Student: The target is a DUF3227 domain-containing protein from a Candidatus Bathyarchaeota archaeon: MTETEKLFNNILIEAIDEGLLILSESGREVVYSHLHNYYGLKKEDIPKNLATFLNCIRKIFGSGAFVIEKAIIKTLYKKLD

The starting antibody Fv is: VH: EVQLVQSGAEVKKPGSSVKVSCKASGYTFNPLMMHWVRQAPGQSLEWIGYIITQLGDTDYNQKFKNRATLTVDNPTNTAYMELSSLRSEDTAFYYCVNIFLGGYYWGQGTLVTVSS VL: DIQLTQSPSTLSASVGDRVTITCRASESITDNGVNYLTWFQQKPGKAPKLLMYAADILGSGVPSRFSGSGSGTEFTLTISSLQPDDFATYYCQQDYEPLWSFGQGTKVEVK

Structure prediction before any mutation:
Amino acid sequence: MTETEKLFNNILIEAIDEGLLILSESGREVVYSHLHNYYGLKKEDIPKNLATFLNCIRKIFGSGAFVIEKAIIKTLYKKLD
Amino acid sequence: EVQLVQSGAEVKKPGSSVKVSCKASGYTFNPLMMHWVRQAPGQSLEWIGYIITQLGDTDYNQKFKNRATLTVDNPTNTAYMELSSLRSEDTAFYYCVNIFLGGYYWGQGTLVTVSS
Amino acid sequence: DIQLTQSPSTLSASVGDRVTITCRASESITDNGVNYLTWFQQKPGKAPKLLMYAADILGSGVPSRFSGSGSGTEFTLTISSLQPDDFATYYCQQDYEPLWSFGQGTKVEVK
Repeated sequence: MTETEKLFNNILIEAIDEGLLILSESGREVVYSHLHNYYGLKKEDIPKNLATFLNCIRKIFGSGAFVIEKAIIKTLYKKLD
Repeated sequence: EVQLVQSGAEVKKPGSSVKVSCKASGYTFNPLMMHWVRQAPGQSLEWIGYIITQLGDTDYNQKFKNRATLTVDNPTNTAYMELSSLRSEDTAFYYCVNIFLGGYYWGQGTLVTVSS
Repeated sequence: DIQLTQSPSTLSASVGDRVTITCRASESITDNGVNYLTWFQQKPGKAPKLLMYAADILGSGVPSRFSGSGSGTEFTLTISSLQPDDFATYYCQQDYEPLWSFGQGTKVEVK
């Protein structure tokens, strides 16, 4: 993995972390616990398994997951500037 | 325990407006969206629209786009649905609905009766 | 706009019967193996109650005699052995887009 890829993945993790705060801190922790317990996915591995993460939040929230996705994308673009 | 408690029944004349409230309680973290659904007596369920509670963004069933207004007051955890230019065919039970932690939570319903 | 059509509209059944209700979507509501179909039960004078989401996952506290299947455009709800509490109207709902739609309902009534 290149240094550029490592940097992007870290920024993406930060954006996911901040984007999930739309749920509150406790809501974010519930998502991470669910991801780990039912999908075997740790937070640091989300960039390589983004489809699994997206499927997880879509099962938890239905189509309302797009609110989280929108928040992550907005945060990601802000951080890449 | 998650609860959605709606305002009481209303009797309205054609051409007037109604505003139904929905107070949310018992959430462990912020809900994402509030949907509104109606059901005329003995009829099928009909989706009205949604509001994204933290952002205020809305979208509507095309049928209601020019008559329905969804708002939220976040300090009180209360969502509102306003329907203007009421007609007799708007007589229905109006429900707020939220998805939270894989569950669907419905308000108790508000009967709005439109008669001359 | 995704339209949902249920069949039958009305079903007469007895306690102990196996009951099957179908829901057809006008276009696929499956994405990457996730089925965005929800089933509700409604009794007169009450709000709908969640039975099943993602086509085949039971809602909290829902008896195991309820099961769901299907993908794409065609889905079924099955009650393996009908109980007195199961006489109600059943609705399917798509959650594939935030623009919800509902089937017209299936009334399950006493034969």

Where do they meet?

Tutor: On a mostly helical surface spanning roughly L21 to H34 and N55 to K70. Numbering is sequential along each chain; antibody residues carry VH or VL, and the rest are the target's. All structures, and all gains or losses in binding, are computed rather than measured. Each design makes its swaps on the best so far, the template.

Student: VH L32, in CDR-H1, packs against L23, F61 and I68, while framework VL Y53 grazes K59. Would VH L32→M with VL Y53→W hurt binding?

Tutor: Yes, it's predicted to hurt. No reliable pose emerges, so the contacts can't say whether flexible methionine or bulky tryptophan is responsible.

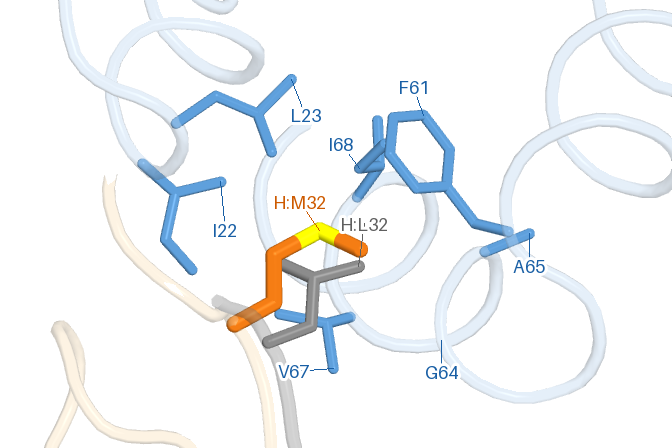
VH L32→M near L23, F61 and I68, with the old side chain gray, the new one orange and target residues blue. In every panel, a dashed line is a polar contact in that particular model; a bond that most other predictions lack is treated as absent in the text.

Student: Following VH L32→R, in that same patch, and VH D57→H, in CDR-H2 with no steady contact, how does the design compare?

Tutor: It's predicted to bind worse than the template. The pose is uncertain, though burying a charge among greasy side chains is plausibly costly.

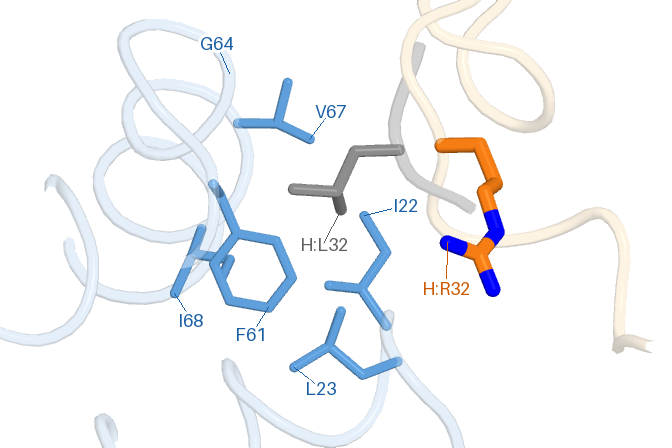
VH L32→R, laid onto the template's pose, near L23, F61 and I68.

Student: VH Y50, in CDR-H2, rests on F66. Would VH Y50→F with VH L32→H be a step backward?

Tutor: Yes, predicted binding worsens, again without a dependable pose. The patch may prefer leucine to all three replacements, but each comes with another swap.

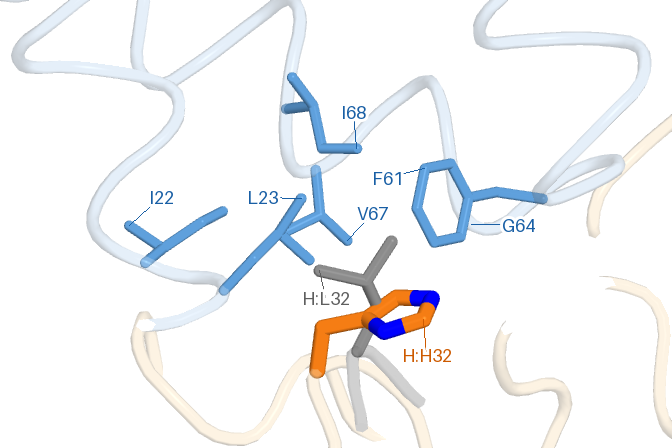
VH L32→H near L23, F61 and I68.

Student: In CDR-H3, VH I99 packs against F61, and VH G102 makes a backbone hydrogen bond with I60. Do VH I99→R and VH G102→A improve binding?

Tutor: Yes, predicted binding rises sharply, and this becomes the template. Arginine keeps the F61 packing and hydrogen-bonds to the backbone of K59 and I60, while alanine only brushes I60. VH T28 and VH N30 also gain hydrogen bonds to S24 and I22, respectively. Arginine probably suits the exposed carbonyls at a helix end, though the swaps share the credit.

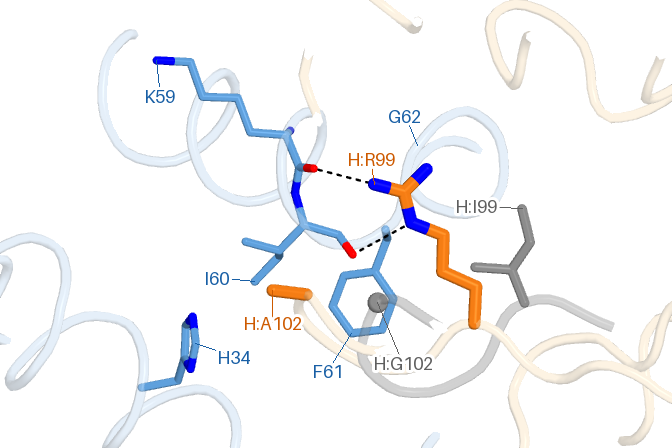
VH I99→R and VH G102→A near K59, I60 and F61.

Student: VH T28 bonds through its backbone to S24 and S26, and VH R99 holds that helix end. How would VH T28→S with VH R99→I change engagement?

Tutor: It weakens greatly in the prediction. Serine keeps only the S26 bond. Isoleucine packs against F61 but cannot replace arginine's hydrogen bonds. VH A102 is still present, so alanine alone probably doesn't explain the earlier gain.

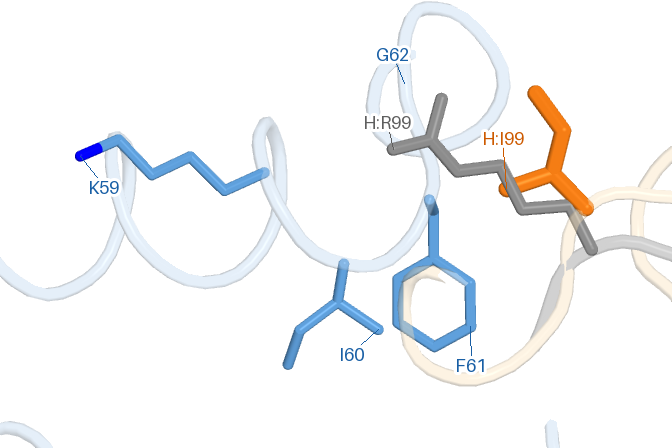
VH R99→I near K59, I60 and F61.

Student: VL Y36, in CDR-L1, lies against R58 and G62; VL Y53 now bonds to Y39 and packs against K59. Would VL Y36→Q with VL Y53→V hurt?

Tutor: Yes, it's expected to. Glutamine hardly reaches R58 and valine loses steady contact. A new salt bridge from VL D31 to R58 apparently can't make up for the rings' broad surfaces.

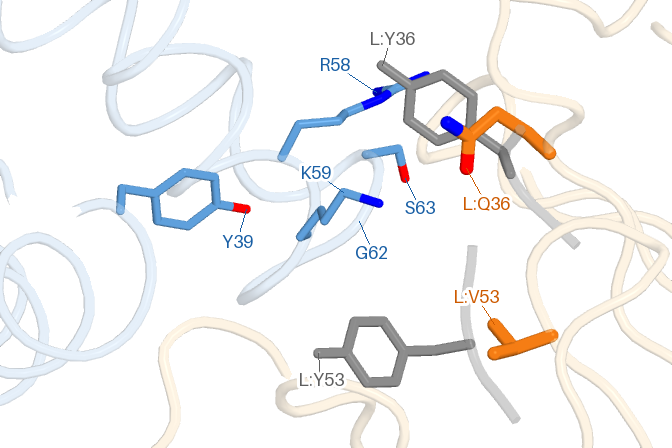
VL Y36→Q and VL Y53→V near Y39, R58, K59 and G62.

Student: VH L101, in CDR-H3, touches V30, V31, H34 and F61. Following VH L101→I and VH R99→I at the helix end, how does binding compare?

Tutor: It's predicted to be far worse. VH I101 reaches only V30, VH I99 offers only F61 packing, and VH N30 loses I22 and L23. The missing arginine is the likelier cause.

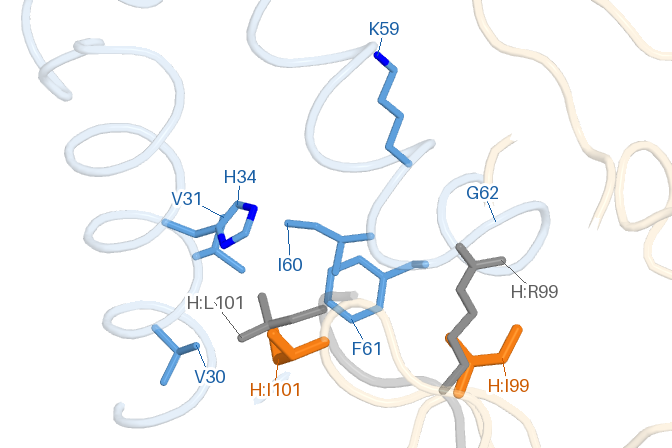
VH L101→I and VH R99→I near V30, H34, K59 and F61.

Student: VL A54, in CDR-L2, packs against K59. VL D95, in CDR-L3, sits against G62 and bonds to S63's backbone and side chain. Would VL A54→S with VL D95→S be a step backward?

Tutor: Yes, a large one in the prediction, with no trustworthy pose. Aspartate's negative charge may suit the start of the helix at S63 in a way serine can't match.

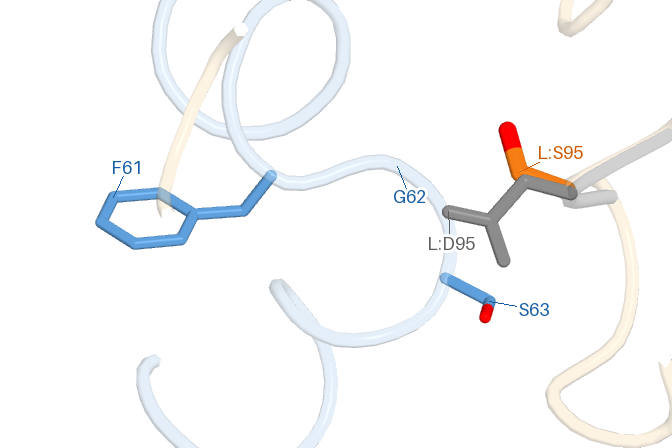
VL D95→S, laid onto the template's pose, near G62 and S63.

Student: VL V34, in CDR-L1, touches N55, R58 and K59. Does VL V34→S, with VL D95→A beside S63, improve binding?

Tutor: No, modelled binding is much worse, and the pose is unresolved. Alanine's side chain can't hydrogen-bond and serine offers less greasy surface than valine, so either could matter.

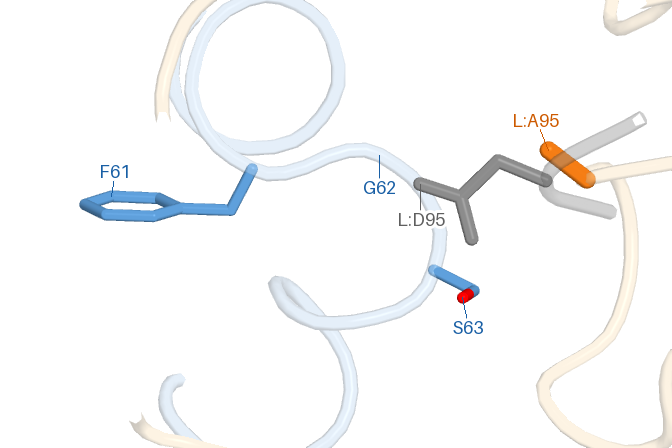
VL D95→A near G62 and S63.

Student: VH A102 just brushes I60. How would VH A102→S, with VH R99→L at the helix end, change engagement?

Tutor: It's predicted to weaken greatly. Serine bonds to the backbone of K59 and I60, but leucine only skims F61 and S63, and VH F100 loses L23 and F61. Bonds from this neighboring position apparently don't substitute for arginine.

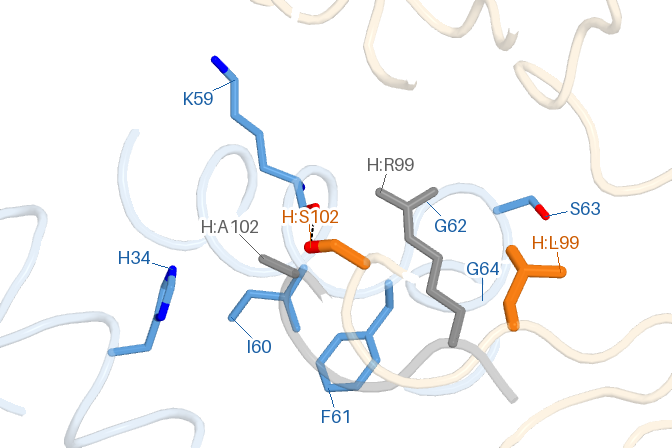
VH R99→L and VH A102→S near K59, I60, F61 and S63.

Student: VH F29, in CDR-H1, lightly touches L23, S24, S26 and G27. Would VH F29→D hurt, together with VH R99→F beside F61?

Tutor: Yes, badly, by the prediction. No clear pose remains to explain it, but phenylalanine's ring can't donate arginine's hydrogen bonds, and aspartate may resist burial near L23.

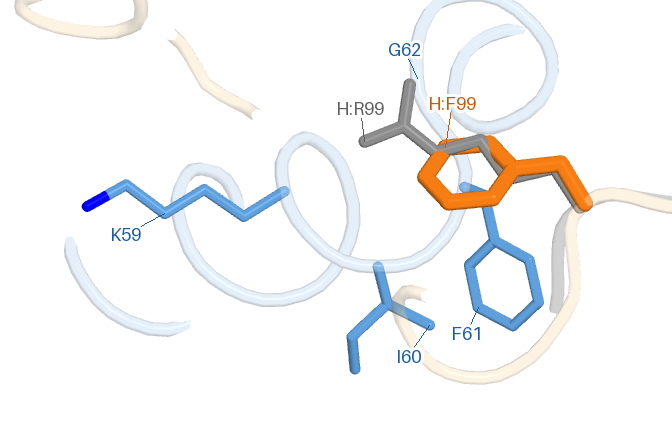
VH R99→F near K59, I60 and F61.

Student: Back in CDR-H3, following VH R99→T at the helix end and VH L101→Y by V30 and H34, how does the design compare?

Tutor: It's expected to bind far worse. Tyrosine packs against V30 and I60 and bonds to H34, but threonine makes no lasting contact, probably being too short.

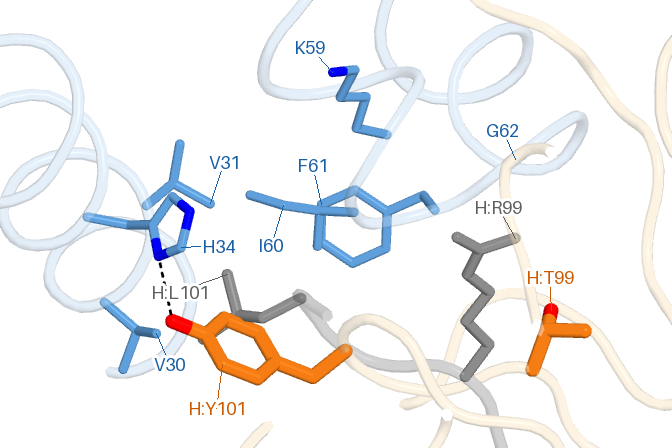
VH L101→Y and VH R99→T near V30, H34, I60 and F61.

Student: VL E97, in CDR-L3, grazes S63, much as VH F29 grazes L23 and G27. Would VH F29→Y with VL E97→A be a step backward?

Tutor: Yes, computed binding worsens. Tyrosine packs against G27 and alanine's backbone bonds to S63, so the contacts don't explain the drop.

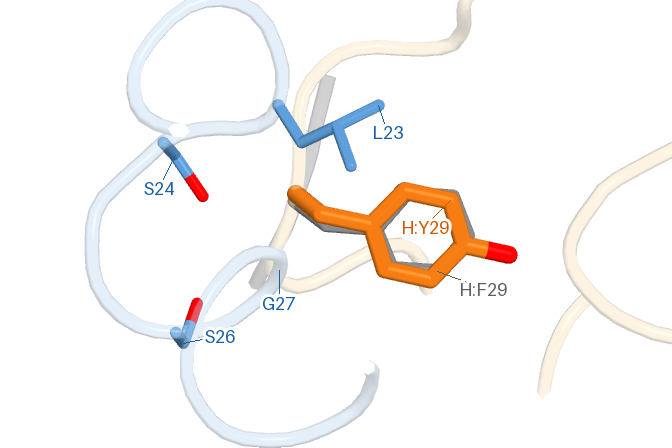
VH F29→Y near L23, S24, S26 and G27.

Student: VH N30, in CDR-H1, bonds to the backbone of I22 and L23 and packs against L23. Does VH N30→E, with VL D95→E at S63, improve binding?

Tutor: No, it's predicted to bind much worse. VH E30 loses steady contact. VL E95 keeps G62 and a bond to S63's backbone, but loses the bond to its side chain. The charge at VL 95 is unchanged, so length may matter too.

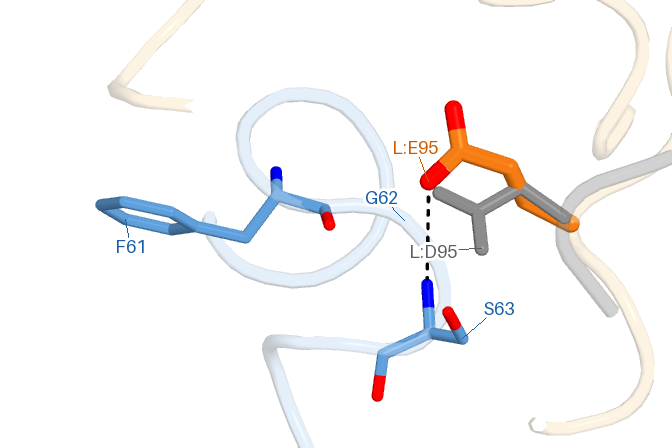
VL D95→E near G62 and S63.

Student: VL T30, in CDR-L1, has no steady contact, while VH L101 packs against V30, V31, H34 and F61. How would VH L101→Q with VL T30→S change engagement?

Tutor: It strengthens greatly in the prediction, making this the template. Serine stays out of contact, and glutamine only brushes V30, H34 and I60. VH F100 loses L23 and F61, while VH F29 settles against both and V30. Glutamine may leave room for that rearrangement, though neither swap is tested alone.

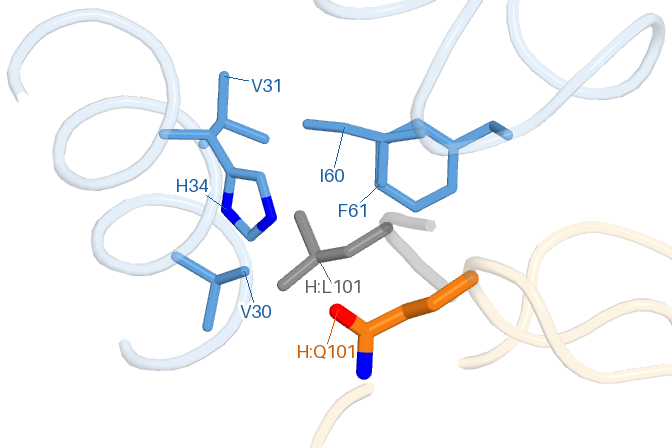
VH L101→Q near V30, H34, I60 and F61.

Student: VH R99 now bonds to K59's backbone and packs against F61; VH N30 still holds I22 and L23. Would VH N30→S with VH R99→E hurt?

Tutor: Yes, a large loss is predicted. Serine loses steady contact, glutamate touches just G62, and VL D95 loses part of its hold on S63. A carboxylate is probably unwelcome beside backbone carbonyls.

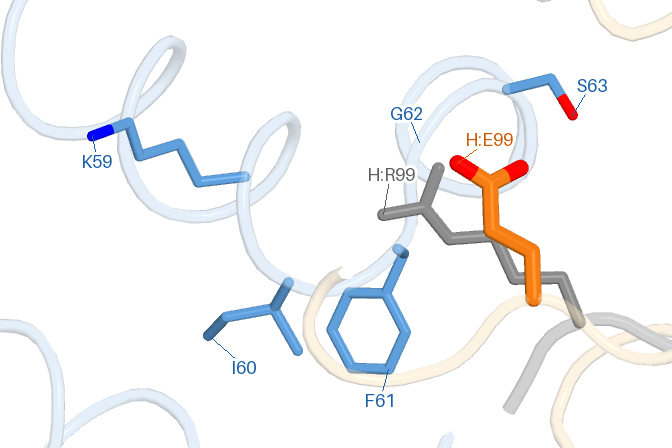
VH R99→E near K59, F61 and G62.

Student: VH Y50 and, in CDR-L3, VL P98 both pack against F66, with the proline also on S63. Following VH Y50→R and VL P98→Y, how does binding compare?

Tutor: It's predicted to be far worse. The new tyrosine keeps both proline contacts and adds a backbone bond to S63, but arginine leaves F66, and VH F29 loses V30 and F61. Lost aromatic packing or a loosened loop could be responsible.

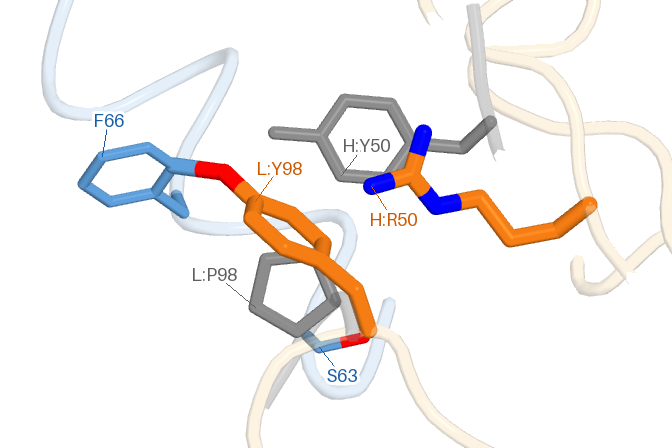
VL P98→Y and VH Y50→R near S63 and F66.

Student: Which design comes out best overall?

Tutor: The one carrying VH I99→R, VH G102→A, VH L101→Q and VL T30→S. It has a confidently modelled interface and is predicted to bind far better than the start: VH: EVQLVQSGAEVKKPGSSVKVSCKASGYTFNPLMMHWVRQAPGQSLEWIGYIITQLGDTDYNQKFKNRATLTVDNPTNTAYMELSSLRSEDTAFYYCVNRFQAGYYWGQGTLVTVSS VL: DIQLTQSPSTLSASVGDRVTITCRASESISDNGVNYLTWFQQKPGKAPKLLMYAADILGSGVPSRFSGSGSGTEFTLTISSLQPDDFATYYCQQDYEPLWSFGQGTKVEVK

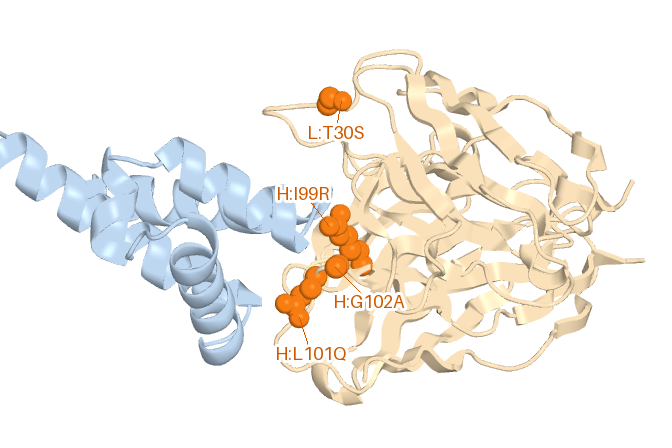
The final complex, with the target pale blue, the antibody pale orange and the side chains that differ from the start as orange spheres.

Student: So what does this target want from a binder?

Tutor: The predictions favor hydrophobic packing flanked by well-placed hydrogen bonds, although paired swaps make each preference an inference. The clearest is arginine at VH 99, lying against F61 and reaching K59's backbone. They also favor short polar side chains: aspartate at VL 95 for S63, and asparagine at VH 30 for I22's backbone.

For packing, they favor VH F29 and VH L32 around L23 and F61, and VH Y50 and VL P98 on F66, supported by VH M33 and VH I52 on F66 and V67. Glutamine at VH 101 fits the best design despite its light touch.

They argue against replacing VH R99 or VL D95, putting charge into the greasy patches, or trimming both VL Y36 and VL Y53. A new contact elsewhere doesn't appear to repay the loss of those anchors.